The target is a VRR-NUC domain-containing protein from Caudoviricetes.

Target sequence: MLEASIEKYLIGVVKKYQGISLKLVPFGLKGIPDRLIVLPGPRIIFCELKRPEGGRYSPHQIEWRRRLTALGCEWAGVKTKAEVDALIGGTPNEQ

Starting nanobody, numbered sequentially along the chain: QVQLVESGGGLVQPGRSLRLSCAASGYDIAFDTLAWYRQAPGKQRELVASILTTGRTSYADSVKGRFTISRDNGKNTVYLQMNSLKPEDTAVYYCNVGFGDYWGQGTQVTVSS

The predicted pose of the binder on its target:
């Protein structure tokens, strides 16, 4: 499955769950996730769209994951429709 | 170095249960999504269950109601409770951190009469 196809799928699923998906275009900052997703709740998710072949996260990406998670945001990298569904459409357990 | 070690697989009769464990080292699982994938012979690896840092869970339709994923951040371990096992569940099961590309050796689950 092509990376662009996964991005289109993600945008569609986010919309289905009444959310917003914004593309992040950073100046001078390395490792910023590709997209910011906001869902009702609220849920704030920083999402990296990975290539089908995968790959290791860079040190900058790891640091951003740590910082954002520590602030209470979610962070995920996804490369398949199943992973997108798991990320966006999962069932809450906090109740 | 990140290491993931799956255990708890085996040969069981249909209808029985197994509990899989995955111990992580070199990585703190508290900050990441945890997942179980499986791969049957001749098939692609598929996502079976996931649990987010918030505790939100997701399951493949084929295992909903039968499988339960859980995490113990204190033990740096993720679990998969598999109830009412079917021959179709036969596969090598892999744990995963962050929907990432790090894979352990997996644990074989065989469901056969």

Every structure and binding outcome here is a computer prediction, with nothing measured at the bench.

What is the expected effect of swapping the binder's leucine 52 to threonine, threonine 54 to aspartate, arginine 56 to phenylalanine and glycine 98 to alanine?

Prediction: Binding is likely much impaired, so the start remains the working design. Originally, the binder's CDR2 rests Leu52 on the target's Leu87, Thr54 on Glu74, and Arg56 on Arg43, Thr91 and Pro92. The variant has no reliable pose. Lost hydrophobic contact and an acid beside Glu74 are plausible causes, but no swap is isolated.

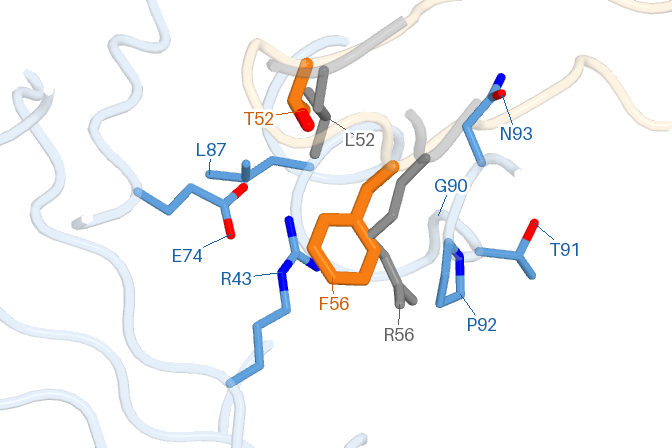
Arginine 56 to phenylalanine and leucine 52 to threonine near the target's Arg43, Leu87 and Pro92, with old side chains gray, new ones orange and target residues blue. Each close-up shows one of several predicted models, with close polar atoms joined by dashes; the description keeps to bonds found in a majority of the models.

After serine 58 to aspartate, does the binder hold the target more or less avidly?

Prediction: Much less avidly, it seems. Ser58 in CDR2 lies against the target's Ala86, whereas the aspartate variant cannot be placed with confidence. A negative charge probably sits poorly against a methyl group with the target's Asp85 next door.

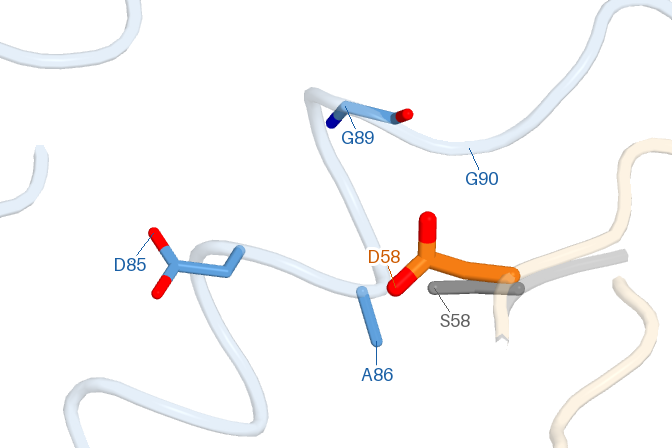
Serine 58 to aspartate beside the target's Asp85 and Ala86.

Consider tyrosine 27 to glutamine with phenylalanine 99 to leucine. Does this raise, lower or preserve binding?

Prediction: It lowers it sharply. Tyr27 in CDR1 hydrogen-bonds to the target's Arg65, while Phe99 in CDR3 leans on the target's Val78 and Glu83. With both rings gone, no convincing pose emerges, and either swap could be responsible.

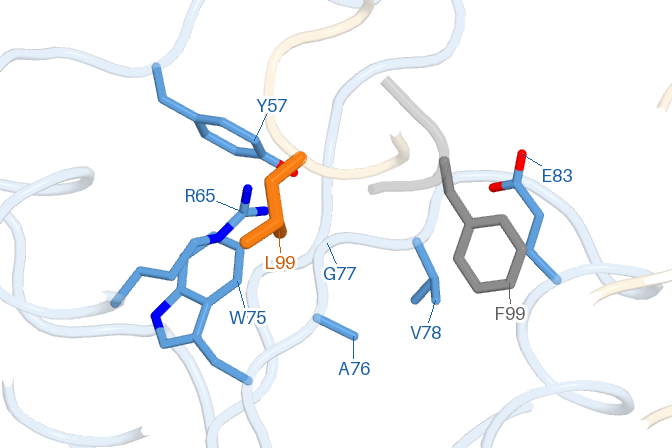
Phenylalanine 99 to leucine, overlaid on the earlier pose near the target's Val78 and Glu83.

How should tyrosine 27 to aspartate, phenylalanine 31 to isoleucine, arginine 56 to aspartate and serine 58 to tyrosine affect binding?

Prediction: It is likely far weaker. These positions touch the target's Arg65, Thr69, Arg43 and Ala86, respectively. Aspartates facing arginines look attractive on paper, yet the variant finds no dependable pose. Shorter side chains may fail to reach, or Tyr58 may crowd Ala86.

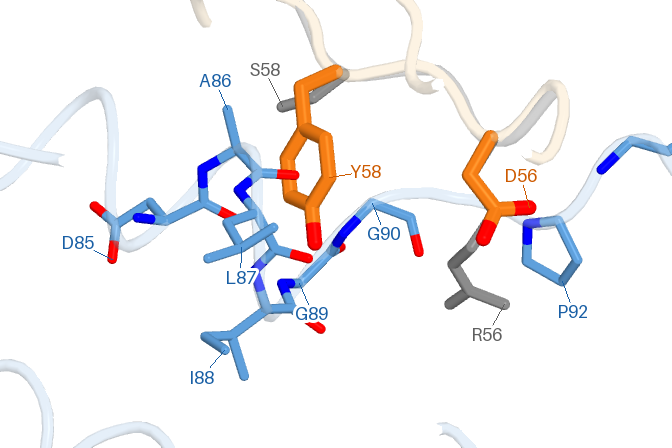
Arginine 56 to aspartate and serine 58 to tyrosine, overlaid on the earlier pose near the target's Ala86, Gly90 and Pro92.

With phenylalanine 31 to alanine alone, is the grip tighter or looser?

Prediction: Looser, it seems. The CDR1 ring rests on the target's Thr69, and trimming it to a methyl leaves the pose uncertain. The starting interface may have too little support elsewhere to spare that contact.

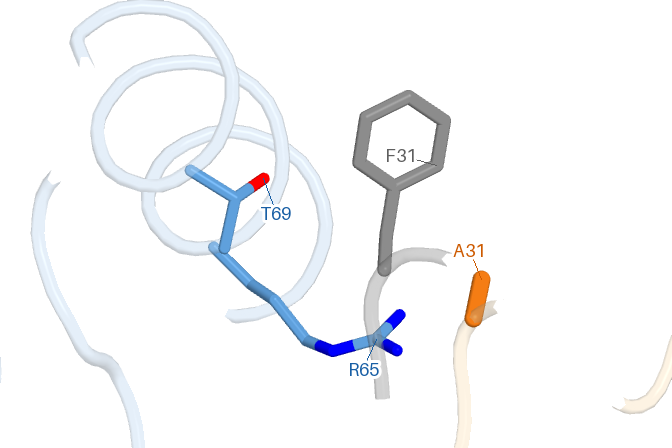
Phenylalanine 31 to alanine near the target's Arg65 and Thr69.

Take threonine 53 to serine, threonine 54 to serine, arginine 56 to tyrosine and glycine 98 to asparagine. Do they raise, lower or preserve binding?

Prediction: They raise it, and this becomes the working design. Tyr56 gives up arginine's hydrogen bond to the target's Gly90 but still covers Arg43, Thr91 and Pro92, now without a positive charge beside Arg43. Ser54 adds a hydrogen bond to the target's Glu74, and the backbone of Asn98 makes one to the target's Lys50. Position 53 has no steady contact either way. Relief of charge repulsion is an appealing explanation, though the credit belongs to the set.

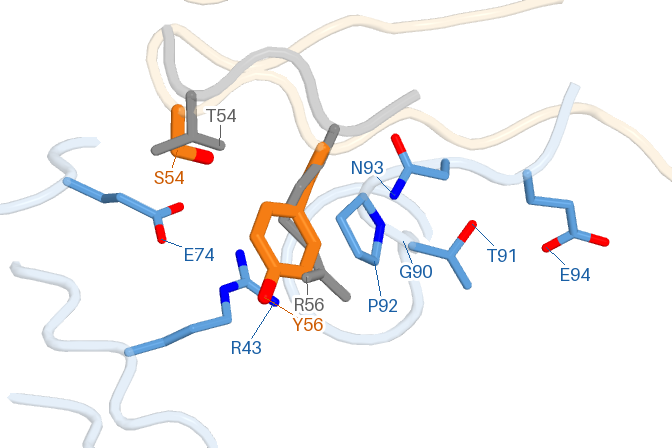
Arginine 56 to tyrosine and threonine 54 to serine among the target's Arg43, Glu74, Thr91 and Pro92.

What binding outcome is expected from leucine 52 to phenylalanine?

Prediction: Likely an improvement, and the working design takes Phe52. Leucine reaches only the target's Leu87, while the ring spans both Ala86 and Leu87. Broader cover of this hydrophobic stretch of helix appears to outweigh some packing lost elsewhere.

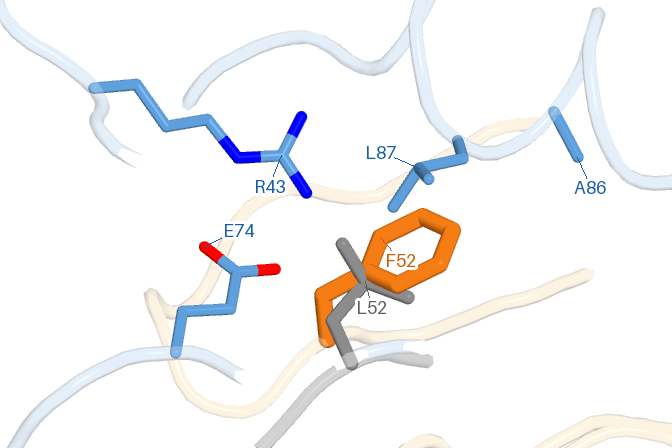
Leucine 52 to phenylalanine by the target's Ala86 and Leu87.

After threonine 33 to proline, serine 53 to threonine, glycine 55 to arginine and asparagine 98 to tyrosine, is binding more or less avid?

Prediction: Far less avid, it seems, and the swaps are dropped. All four original residues only graze the target, and the variant has no trustworthy pose, so contacts explain little. Arg55 and Tyr98 add bulk that may not fit.

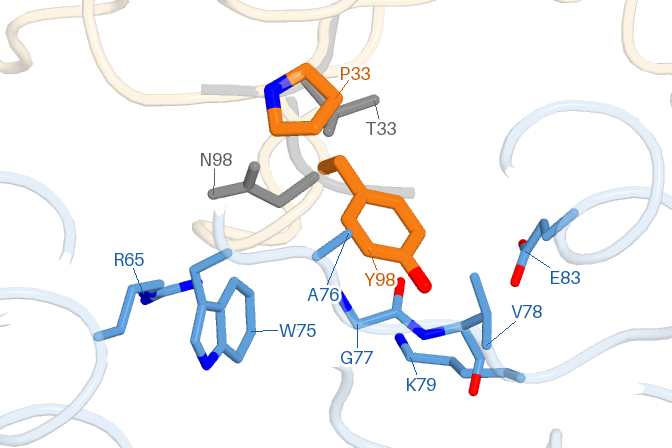
Asparagine 98 to tyrosine and threonine 33 to proline, overlaid on the earlier pose near the target's Trp75, Ala76 and Gly77.

Consider threonine 33 to proline by itself. Does it raise, lower or preserve binding?

Prediction: It roughly preserves it, and the working design keeps Thr33. Threonine skims the target's Trp75 and Ala76, while proline settles against both, to no clear benefit. The previous trial's loss therefore probably involves its other swaps.

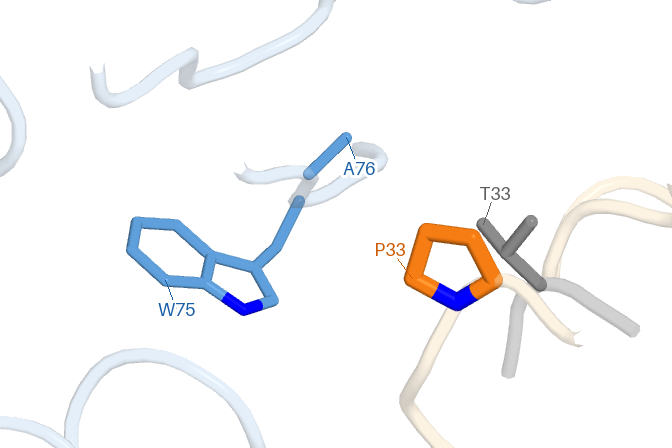
Threonine 33 to proline beside the target's Trp75 and Ala76.

How is serine 54 to methionine expected to compare with the working design?

Prediction: Likely comparable, so Ser54 stays. In the working design, serine hydrogen-bonds to the target's Arg43 and Glu74, whereas methionine simply lies against Glu74. Those bonds may be worth little, or the packing may compensate.

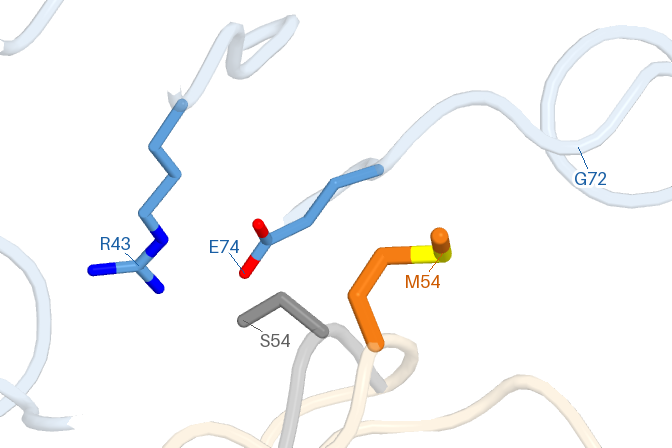
Serine 54 to methionine near the target's Arg43 and Glu74.

Does glycine 100 to glutamine make the binder more or less avid?

Prediction: More avid, it seems, and Gln100 joins the working design. Glycine only brushes the target's Lys79, but glutamine reaches the target's Arg56, lying along it and forming a hydrogen bond. The binder's Phe99 also shifts from the target's Val78 and Glu83 to Tyr57, and the binder's Asp32 gains a salt bridge with Arg65. The benefit may come from this rearrangement as much as from glutamine's own contact.

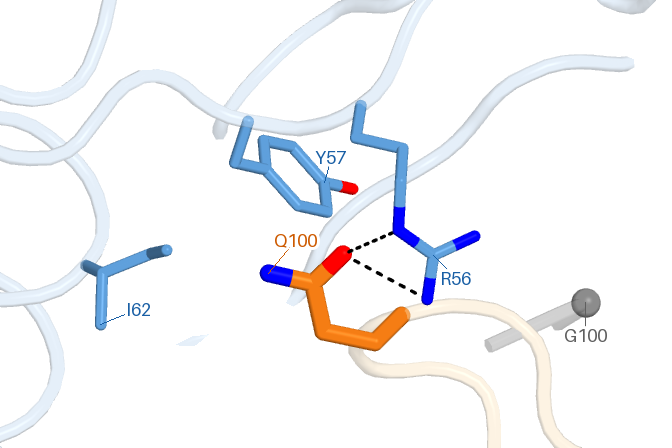
Glycine 100 to glutamine near the target's Arg56 and Tyr57, with the old binder overlaid on the new pose.

Now take phenylalanine 52 back to leucine. Does that raise, lower or preserve binding?

Prediction: It lowers it greatly, so Phe52 stays. Leucine keeps the target's Leu87 but loses Ala86. Tested alone in both directions, this position favors the ring, probably because it covers both residues.

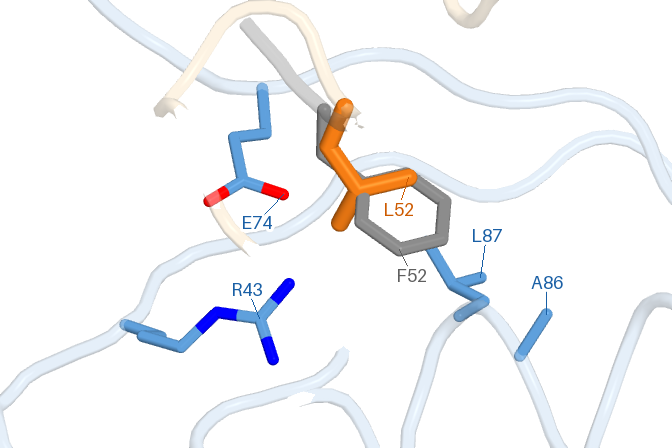
Phenylalanine 52 to leucine by the target's Ala86 and Leu87.

What is the expected outcome of asparagine 98 to valine?

Prediction: Binding is likely much impaired, and Asn98 stays. In the current pose, this CDR3 asparagine hydrogen-bonds to the backbone of the target's Gly77. Valine's side chain cannot do so and makes only glancing contact. The bond from the binder's framework Tyr37 to the target's Glu83 also disappears. The exposed strand backbone seems to need a polar partner.

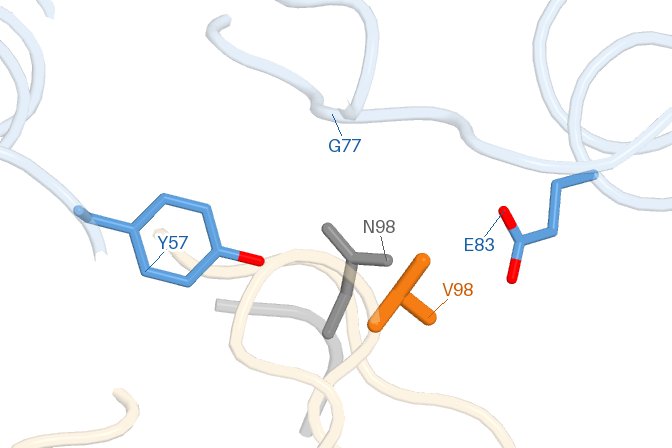
Asparagine 98 to valine near the target's Tyr57, Gly77 and Glu83.

After phenylalanine 31 to alanine together with threonine 33 to proline, is binding more or less avid?

Prediction: More avid, it seems, and both enter the working design. Ala31 still touches the target's Thr69, Pro33 sits more firmly on Ala76 than threonine does, and the binder's Asn98 now nestles against Gly77. In earlier designs, the alanine alone is harmful and the proline alone neutral. They may cooperate in shaping CDR1, or the intervening swaps may have changed what the loop needs.

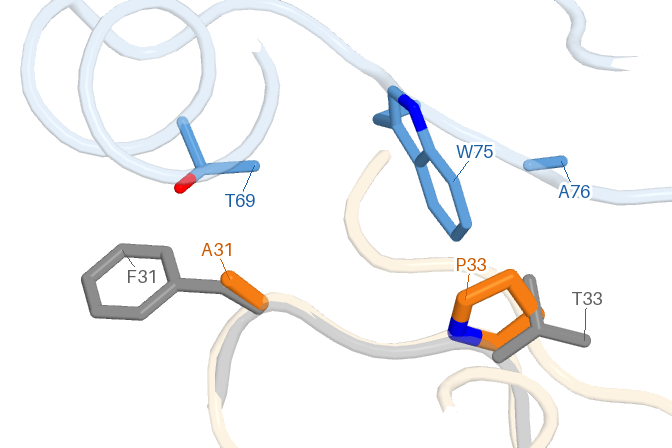
Phenylalanine 31 to alanine and threonine 33 to proline by the target's Thr69, Trp75 and Ala76.

Consider asparagine 98 to aspartate. Does it raise, lower or preserve binding?

Prediction: It lowers it steeply, and Asn98 is retained. Aspartate hydrogen-bonds to the target's Tyr57 and, through its own backbone, to Lys50, but lets go of Gly77. It has asparagine's shape without the amide's ability to donate a hydrogen bond. Valine lacks that ability too, which suggests a compact donor matters here.

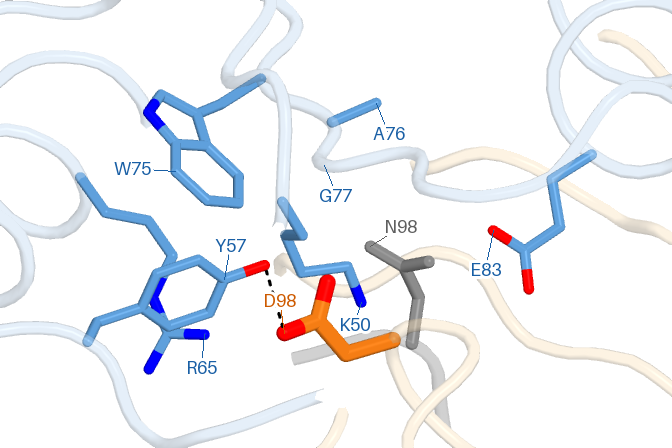
Asparagine 98 to aspartate among the target's Lys50, Tyr57 and Gly77.

How are aspartate 32 to tyrosine and serine 50 to alanine expected to affect binding?

Prediction: It is likely far weaker, and neither is kept. Tyr32 rests against the target's Arg65 but cannot replace aspartate's salt bridge, and the binder also loses the Tyr27 bond to Arg65 and the Asn98 bond to Gly77. Position 50 hardly meets the target's Ala86 in either form. That makes Tyr32 the likelier cause, though it is not tested alone.

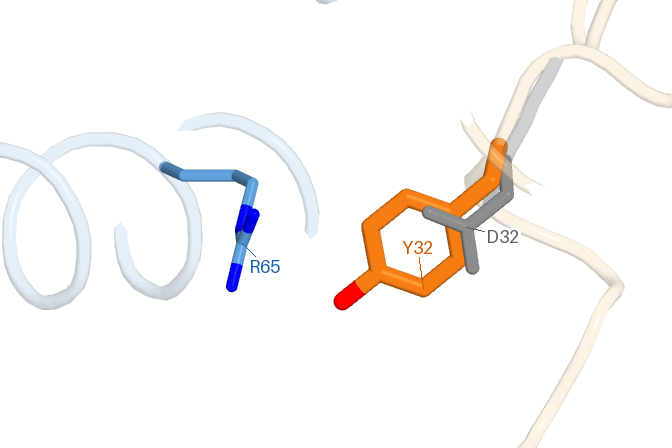
Aspartate 32 to tyrosine beside the target's Arg65.

With serine 58 to alanine and phenylalanine 99 to asparagine, does the binder hold on more or less avidly?

Prediction: Less avidly, it seems, so the working design stands. Ala58 keeps serine's contact with the target's Ala86. Phe99, by now lodged among the target's Tyr57, Ile62, Arg65 and Trp75, gives way to an asparagine that hydrogen-bonds to the backbone of Trp75 and Gly77. Those bonds probably cannot repay the lost aromatic packing, although Ala58 may contribute.

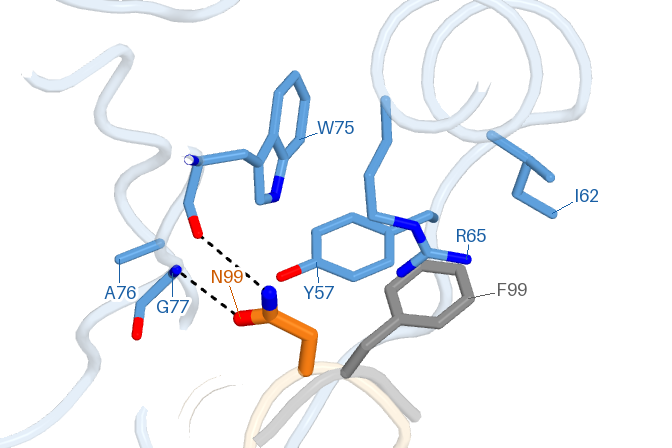
Phenylalanine 99 to asparagine among the target's Tyr57, Ile62, Arg65, Trp75 and Gly77.

The best design overall carries Ala31, Pro33, Phe52, Ser53, Ser54, Tyr56, Asn98 and Gln100. It has a confidently modelled interface and is predicted to bind far better than the start.

Final sequence: QVQLVESGGGLVQPGRSLRLSCAASGYDIAADPLAWYRQAPGKQRELVASIFSSGYTSYADSVKGRFTISRDNGKNTVYLQMNSLKPEDTAVYYCNVNFQDYWGQGTQVTVSS

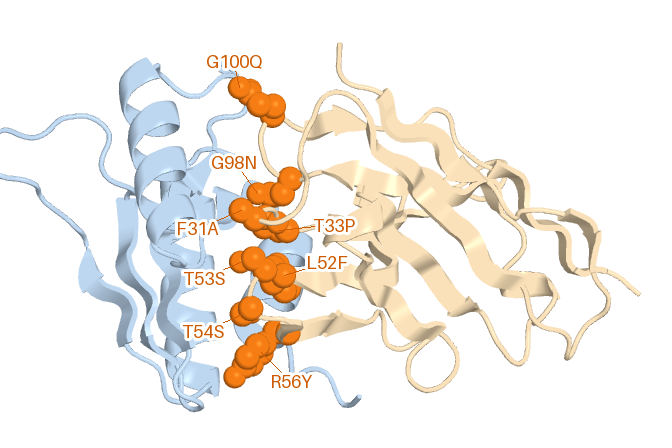
The final complex, with the target pale blue, the binder pale orange and side chains that differ from the start shown as orange spheres.

So what does this target want from a binder? The predictions most clearly favor phenylalanine at binder position 52, covering the target's Ala86 and Leu87, and asparagine at 98, bonding to the backbone of Gly77. Glutamine at 100 also helps, though its contact with the target's Arg56 does not persist in the final model.

With evidence only from combined swaps, they favor the binder's Phe99 among the target's Tyr57, Ile62, Arg65 and Trp75, and the binder's Tyr27 and Asp32 as polar partners for Arg65. The same caveat covers Tyr56 lying over the target's Arg43 and Gly90 to Pro92, and the Ala31 and Pro33 pair against the target's Thr69 and Ala76. A small, neutral residue suits position 58, while 54 accepts serine or methionine.

The predictions argue against an acid at 58 or 98, valine at 98 and leucine at 52 and, less directly, against losing the ring at 99 or the charge at 32. They also caution against judging a swap by its new hydrogen bonds alone, since several variants gain them and are still predicted to bind less well.